Sequence changes in a minibinder against a Rhizobium HEPN AbiU2-like protein

The target was a HEPN AbiU2-like domain-containing protein from Rhizobium, and the sequence used may represent just one of its domains. The site comprised the target's N-terminal segment and the start of the following helix, together with a strand, a short helix and nearby loops farther along the chain. All structures and effects on binding described here came from a prediction model, and none was measured in a laboratory.

Target sequence: MPKINPVSLPPLEPMKAEVGNGIAAFSQIESFLALLYAQFMHPAPRALSLLSFDAARHIEIKCRMLKVVGQQCLSGHHLSDFEKLMQRVKRKTEMRNKLAHWHVAHWHKNQPVSSVEEIRQMEPRLIPPYFSSGNLDFSPDQPIGMSELKDFSSGCRKLATDLSAFLTGRAFNAD

Starting binder, 67 residues: REITEEELERIKEAFGIKELIIGDGRILIMNSDPDNPDDFVPIRLPKDPKKTNKLLLELLEEVEKSE

This is the structural model for those sequences.
């Protein structure tokens, strides 16, 4: 067990928590995608549509399925609105994949470090996973900071709200 | 002066160094919070052995200050 680390650094737990918040917020998007798929598949039984959609394990496949049926069911500005929403889902999916696979660690942009003072200046960042297992590529171009994580969480909640509004809006309730 | 093997072991024990990756660039993975053993600081060491030795001596100095 390590005894006492003489170099004091900011705790990693707040960033780990925000990663969890982001994954949870993205799950709300996934839930609305499933409901949207079931709505497009009407009059197929809702439970059957949801089970079929859930059988696609990868979000990218789910999004492809949803885009195909949406393009068949929608036209005009409703299709345009739907396609804009799906582009936002694609961008959130890219970030969510980083949250799922990257690691929270202390990081400094100027590596290698040459002094303890540079170690003291390190900050929590989300970085690619290959730094710990004998992988010598330790220079991520774009480490993710806390502000980006909070923006991701907030953006996911906004997108979930917009998907919910689309689902209950005029695309499905003409009039 | 050069750091000894005994001094390096003191650094490793004090900082909870879990892994030393050997290659063109050496990486120390140090525990950054004794109350959370999964927290770490990945530190890429300079390729220049003189600069690496200087950093290690600074780390040893921090260990000695905390003792």
């Amino acid at each position: 067990m390590p005894k006492i680390n003489p170099v004091s650094l900011p705790p990693l737990e707040p960033m780990k928590a925000e990663v969890g918040n982001g994954i949870a917020a993205f799950s709300q998007i996934e839930s609305f995608l499933a409901l949207l798929y079931a709505q497009f598949m009407h009059p197929a039984p809702r439970a059957l549509s949801l089970l079929s959609f859930d059988a696609a394990r990868h979000i990218e496949i789910k999004c492809r399925m949803l885009k195909v049926v949406g393009q068949q069911c929608l036209s005009g500005h409703h299709l345009s609105d739907f396609e804009k929403l799906m582009q936002r889902v694609k961008r959130k999916t890219e970030m969510r994949n980083k949250l799922a696979h990257w690691h929270v660690a202390h990081w400094h942009k100027n590596q290698p470090v040459s002094s303890v003072e540079e170690i003291r200046q390190m900050e929590p960042r989300l970085i690619p996973p290959y730094f710990s297992s004998g992988n010598l590529d330790f220079s991520p171009d774009q480490p993710i900071g806390m502000s980006e994580l909070k923006d991701f969480s907030s953006g996911c909640r906004k997108l979930a709200t917009d998907l919910s509004a689309f689902l209950t809006g005029r695309a499905f309730n003409a009039d | 002066r050069e750091i000894t093997e005994e001094e390096l072991e003191r650094i490793k024990e004090a900082f909870g160094i879990k892994e030393l990756i050997i290659g063109d660039g050496r990486i120390l993975i140090m525990n950054s919070d004794p109350d959370n053993p999964d927290d770490f600081v990945p530190i890429r060491l300079p390729k220049d052995p003189k600069k690496t030795n200087k950093l290690l001596l600074e780390l040893l100095e921090e260990v000695e200050k905390s003792e």

At the start, the binder's third strand ran along the site, with binder R44 forming a backbone hydrogen bond to target V113. The binder's second helix covered target S114 to V116, and its first helix lay near the target's N-terminus. In each round, a script made one or more swaps in the parent sequence, meaning the best design up to that point, and the result was compared with that parent. All swaps refer to binder positions.

Round 1. A14S/I22Y left predicted affinity about the same. Position 14, in the first helix, only grazed target K3 and I4 as either alanine or serine. In the first strand, the larger Y22 rested against target L136, which I22 had scarcely reached, and binder P34 gained contact with target K3. The added contact brought no evident benefit, and neither swap was kept.

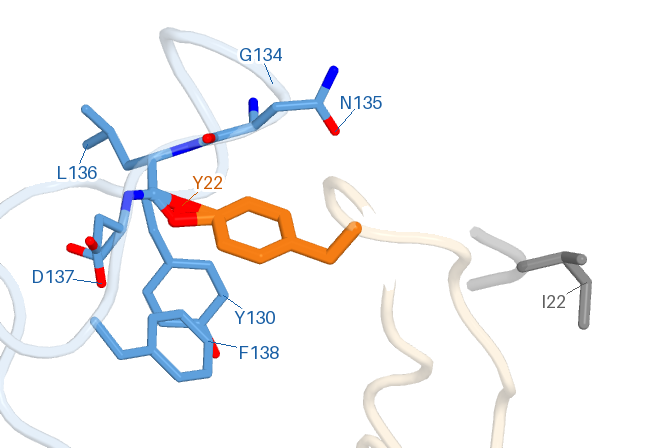
I22Y near target Y130, L136 and F138, with the old binder laid onto the new pose; in all close-ups the old side chain is gray, the new one orange and the target's residues blue. Only one of the repeated predictions is pictured each time, with dashes for its possible hydrogen bonds; only those that persist from model to model count as bonds in the text.

Round 2. With S32T, predicted affinity was essentially unchanged. This loop serine had made only marginal contact with target N5, L9 and H106. Threonine, which adds a methyl group, leaned on L9 and formed a backbone hydrogen bond to N5. The closer fit apparently mattered little, and the parent sequence was retained.

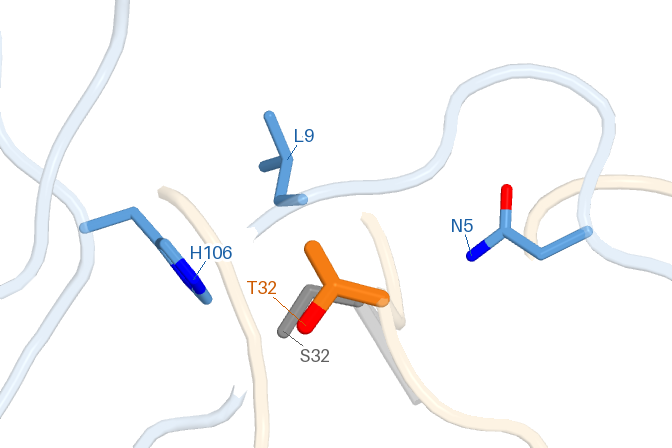
S32T with target N5, L9 and H106.

Round 3. E58H/E62I decreased predicted affinity. Both glutamates belonged to the second helix. E58 had lain against target S115 and hydrogen-bonded to the backbone of V116, while E62 had touched target P6 and V116 and formed a salt bridge with R120. The variant could not be placed reliably on the target, so its contacts were unknown. Isoleucine cannot form a salt bridge and histidine is a poor mimic of a carboxylate, so lost polar anchoring was a plausible cause, although the effects of the two swaps could not be separated. Both were discarded.

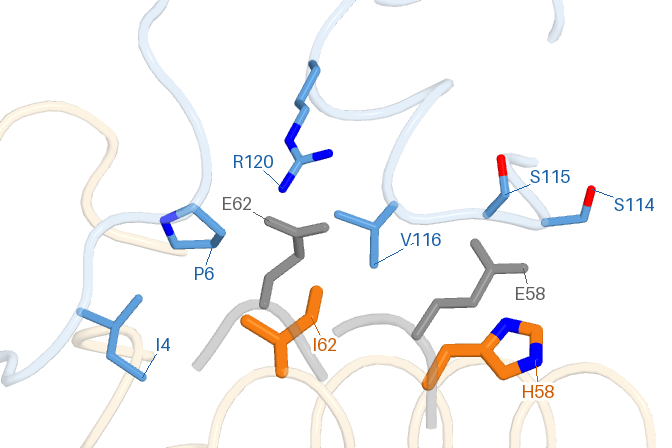
E58H/E62I with target P6, S115, V116 and R120.

Round 4. Predicted affinity increased with P42L. In the third strand, proline had contacted target F138. Leucine instead nestled against target W107, I127 and Y130, and its backbone hydrogen-bonded to that of target H106. Proline lacks the amide hydrogen used in strand pairing, so the swap probably helped both by permitting that pairing and by extending a nonpolar side chain into a largely aromatic patch. Nearby, binder R44 gave up a backbone hydrogen bond to target Q111, but gained a hydrogen bond to the backbone of N110 and a salt bridge with D137. This variant became the parent sequence.

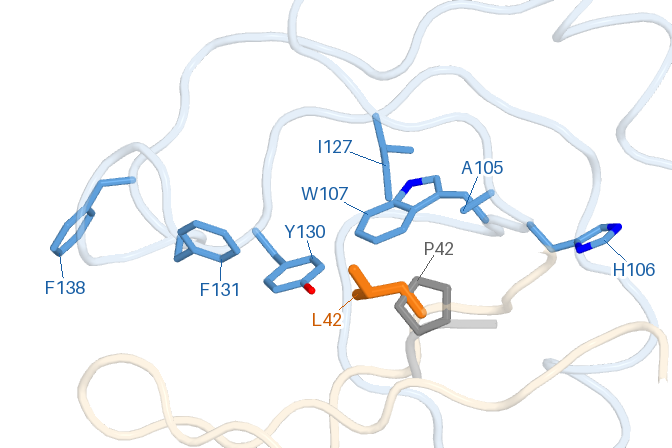
P42L with target H106, W107, I127, Y130 and F138.

Round 5. E13R produced no clear change in predicted affinity. Binder E13, in the first helix, had formed a salt bridge with target K3 in the starting design, but only brushed it in the current parent. Arginine made similarly faint contact with target M1. Tolerance of a charge reversal suggested that this position contributed little, and the swap was dropped.

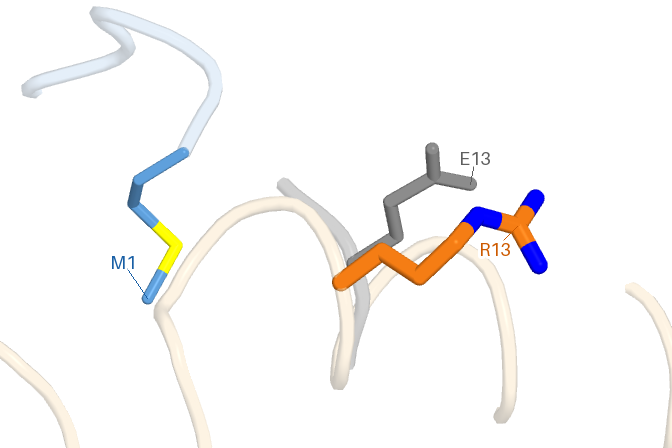
E13R with target M1.

Round 6. L59I lowered predicted affinity. Leucine in the second helix had sat against target V116, whereas isoleucine met target I119. Binder L42 also lost contact with target W107, and hydrogen bonds from binder S32 to target N5 and from binder R44 to the backbone of target N110 disappeared. Isoleucine branches closer to the backbone and suits helices less well than leucine, which may have altered the seating of the helix and disturbed the rest of the interface. L59 was retained.

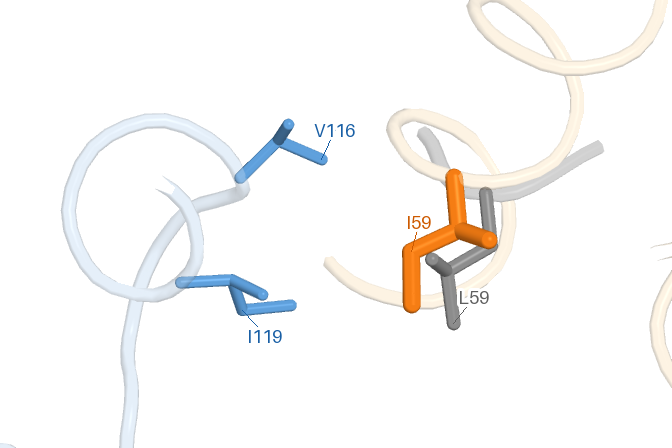
L59I with target V116 and I119.

Round 7. After E13L, predicted affinity remained level with that of the parent sequence. The glancing contact between binder E13 and target K3 gave way to no consistent contact at all. A nonpolar side chain seemed to find nothing to bury against here, and the swap was not adopted.

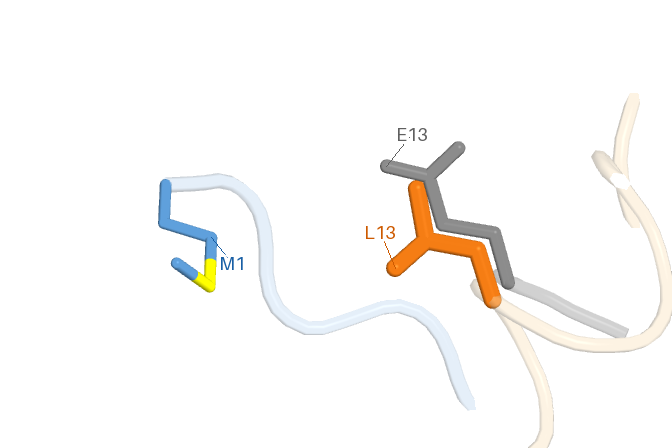
E13L with target M1.

Round 8. R44L caused a decrease in predicted affinity. The third-strand arginine had hydrogen-bonded to target N110 and formed a salt bridge with D137. Leucine lost these interactions and lay against target Q111, P112 and L136, adding a backbone hydrogen bond to Q111 and preserving the one to V113. Binder L42 meanwhile lost contact with target W107. Leucine's new contacts apparently did not compensate for the lost polar bonds and the separation from W107, so the parent sequence stood.

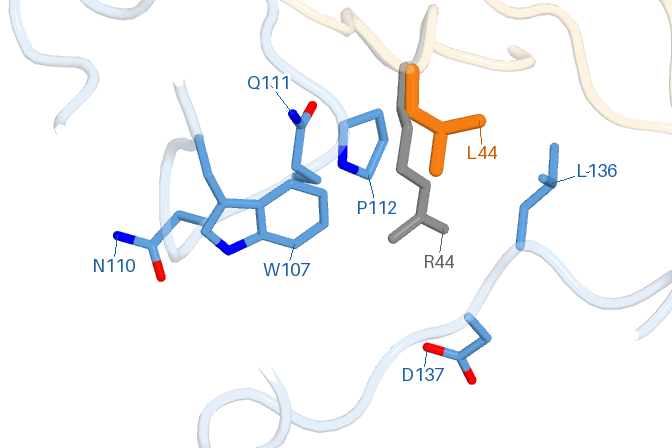
R44L with target W107, N110, Q111, P112, L136 and D137.

Round 9. Predicted affinity was little affected by E13V. Valine only skimmed target P2 and K3, much as glutamate had skimmed K3. Acidic, basic and nonpolar residues had now performed alike at binder position 13, consistent with a peripheral role. Glutamate stayed in place.

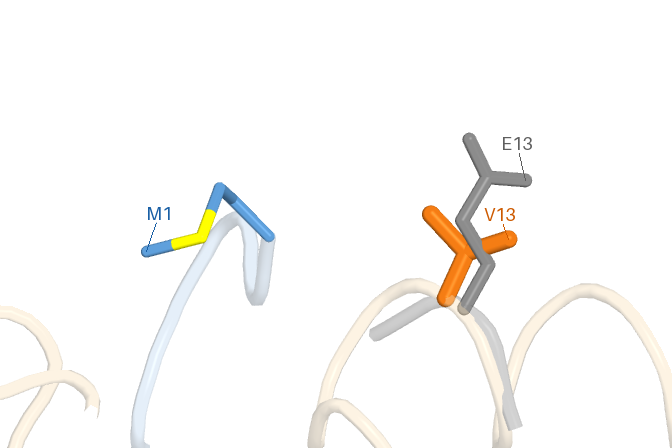
E13V with target M1.

Round 10. D33S/D38V reduced predicted affinity. Both positions lay in the loop preceding the third strand. Residue 33 was at the fringe of target N5 before and after, and residue 38 had no lasting target contact in either form, so their own contacts did not explain the result. However, binder L42 lost both its backbone pairing with target H106 and its contact with W107. Aspartates often stabilize turns, and one or both may have helped this loop position the strand. The swaps were rejected.

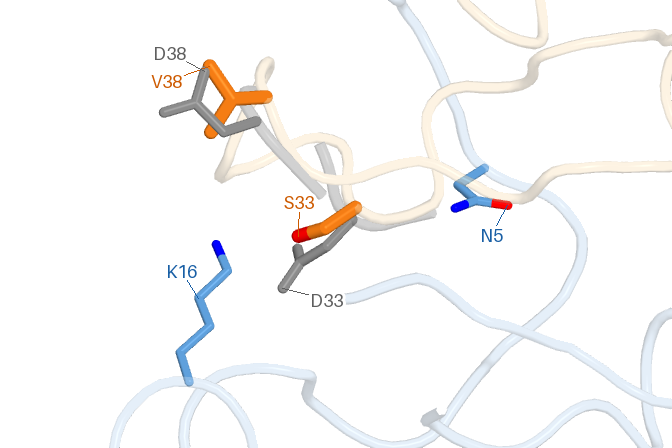
D33S/D38V with target N5 and K16.

Round 11. D39N/V41A increased predicted affinity. Binder D39, just before the third strand, had touched target L12 and formed a salt bridge with K16, but it also lay close to the negatively charged target E13. Neutral asparagine kept the L12 contact and hydrogen-bonded to both E13 and K16. Within the strand, the smaller A41 still touched target H106 and M122 but no longer reached L9. Relief of charge repulsion was a plausible explanation, as was an easier fit at position 41, and neither swap was tested alone. Both entered the parent sequence.

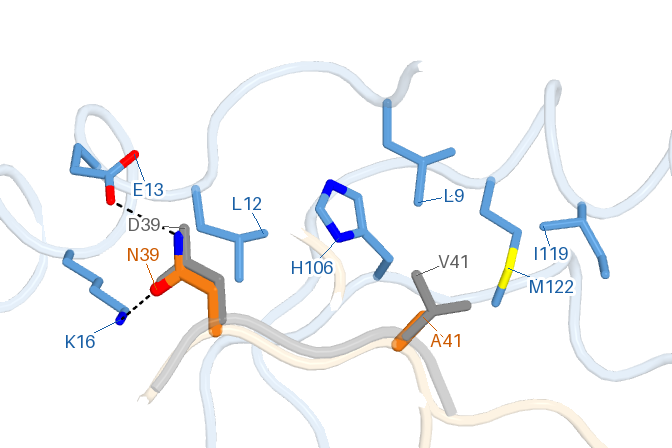
D39N/V41A with target L9, L12, E13, K16, H106 and M122.

Round 12. R44I raised predicted affinity. In this parent, arginine no longer had its salt bridge with target D137; it lay along target W107, Q111, P112 and L136 and hydrogen-bonded to the backbone of N110. Isoleucine fitted against W107, Q111, P112 and F138, kept the backbone pairing with V113 and added a backbone hydrogen bond to Q111. Binder L42 also bonded to Q111, and binder I22 settled against target F131 and L136. Since leucine had decreased predicted affinity in round 8, nonpolar character alone seemed insufficient. Isoleucine favors strand geometry and, unlike leucine, reached W107, although the different parent sequences may also have contributed. R44I was carried forward.

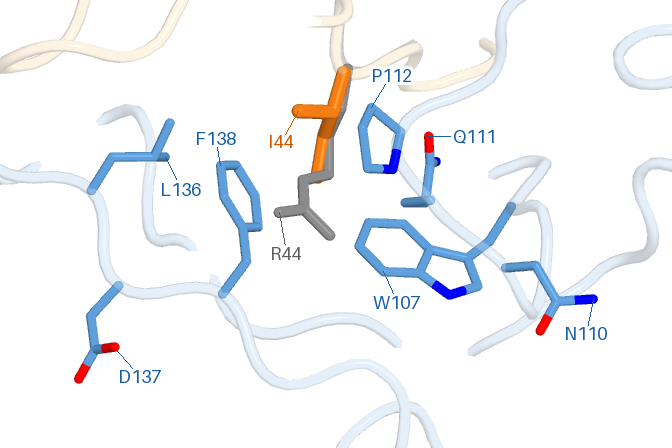
R44I with target W107, Q111, P112, L136 and F138.

Round 13. Predicted affinity decreased sharply with I43N/I44M. Binder I43 had occupied a nonpolar patch formed by target V113, I119 and M122. Asparagine stayed against V113 but left the other two, hydrogen-bonding instead to target Q111 and the backbone of H108. M44 preserved the backbone bonds to Q111 and V113 but lost contact with W107, and binder I22 withdrew from target F131 and L136. Removing nonpolar burial and replacing adjacent strand-favoring residues could both have been costly, but the share due to each swap was unresolved. Neither was kept.

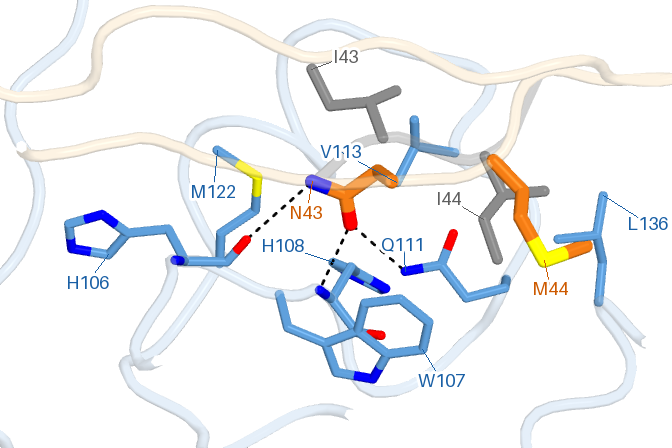
I43N/I44M with target W107, H108, Q111, V113, M122 and L136.

Round 14. P49K made no appreciable difference to predicted affinity. Neither proline nor lysine at this position in the second helix engaged the target consistently, which probably explained the tolerance. Binder I44 lost contact with target F138 without evident cost. The parent sequence was unchanged.

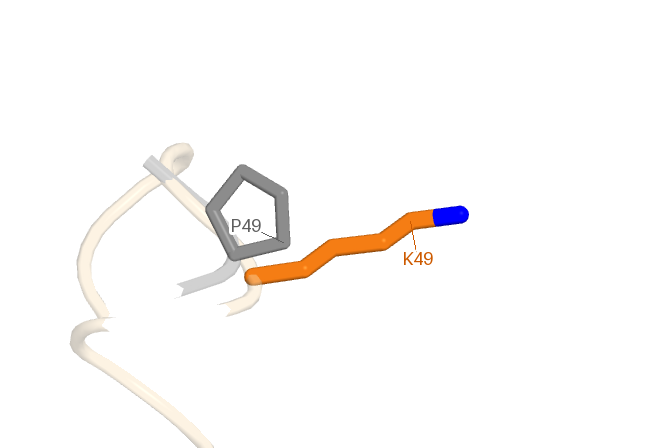
P49K, with no target residue close enough to be drawn.

Round 15. With F15K, predicted affinity held steady. The phenylalanine in the first helix had rested on target P6, while lysine only brushed target I4, N5 and P6. Binder P34 also lost contact with target N5. These contacts with the target's N-terminal segment thus appeared dispensable, but the swap offered no gain and was set aside.

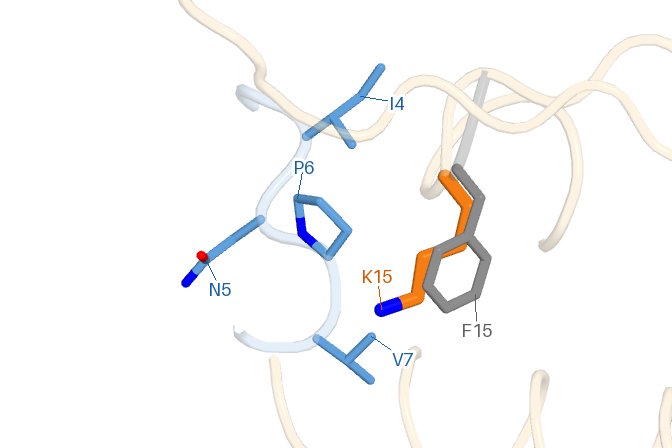
F15K with target I4, N5, P6 and V7.

Round 16. I27L/K51R gave a predicted affinity similar to the parent's. In the second strand, L27 kept isoleucine's contact with target L136 and also reached Y130. In the second helix, R51 hydrogen-bonded to target S114, which lysine had hardly touched. Binder L20 and I29 also met target Y130, while binder I22 lost F131. These conservative swaps rearranged contacts without a net benefit and were not carried forward.

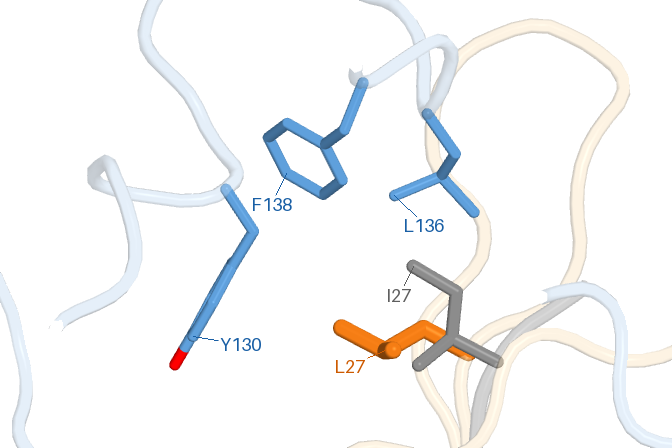
I27L with target Y130, L136 and F138.

Round 17. K51H left predicted affinity much as it was. Lysine's tenuous contact with target S114 vanished, and histidine found no stable partner. Elsewhere, binder L20 and I27 reached target Y130, and binder I44 lost F138. Together with round 16, this suggested that a bond from position 51 to S114 was optional. The parent sequence was retained.

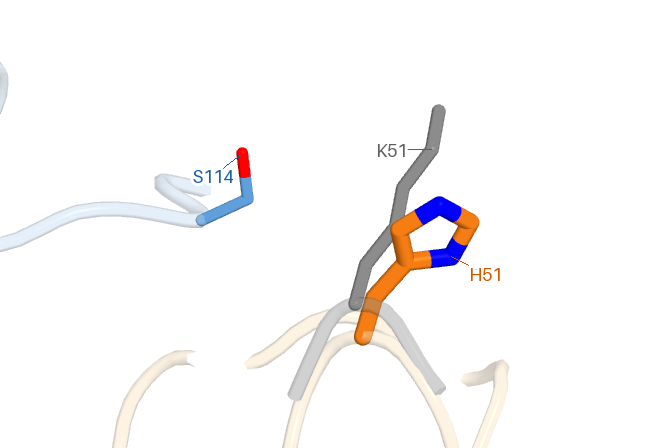
K51H with target S114.

The best design overall came from round 12 and carried D39N/V41A/P42L/R44I. Its predicted affinity was far higher than that of the starting binder, and its interface was modelled with confidence.

Final binder: REITEEELERIKEAFGIKELIIGDGRILIMNSDPDNPDNFALIILPKDPKKTNKLLLELLEEVEKSE

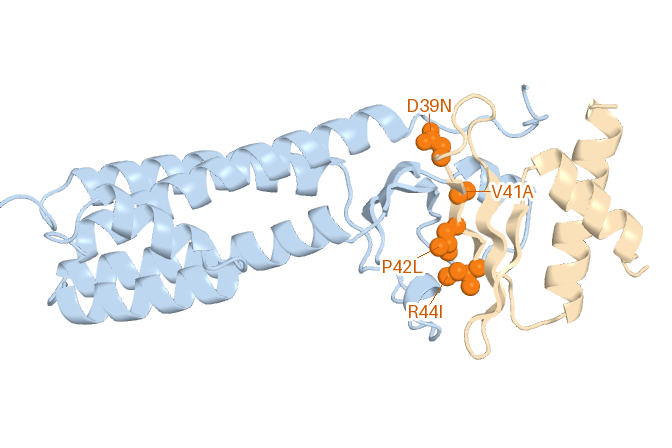
The whole final complex, with the target in pale blue, the binder in pale orange and the side chains that differ from the start as orange spheres.

For this target, the predictions favored a nonpolar binder strand with backbone hydrogen bonds to target H106, Q111 and V113. Its side chains were leucine at 42 against target W107 and I127, isoleucine at 43 against V113, I119 and M122, and isoleucine at 44 against W107, P112 and F138. Neutral N39, bridging target E13 and K16, was favored in combination with the small A41. On the second helix, the predictions supported keeping L59 against target V116, along with the acidic pair E58 and E62, which engaged the backbone of V116 and the side chain of R120, respectively.

The predictions argued against proline at binder position 42, leucine at 44 in the parent tested, isoleucine at 59, and the paired swaps I43N/I44M, E58H/E62I and D33S/D38V. Several of these also broke a binder contact with target W107, making that contact worth preserving. The swaps tried at binder positions 13, 14, 15, 22, 27, 32, 49 and 51 had little predicted effect, even when they added contacts.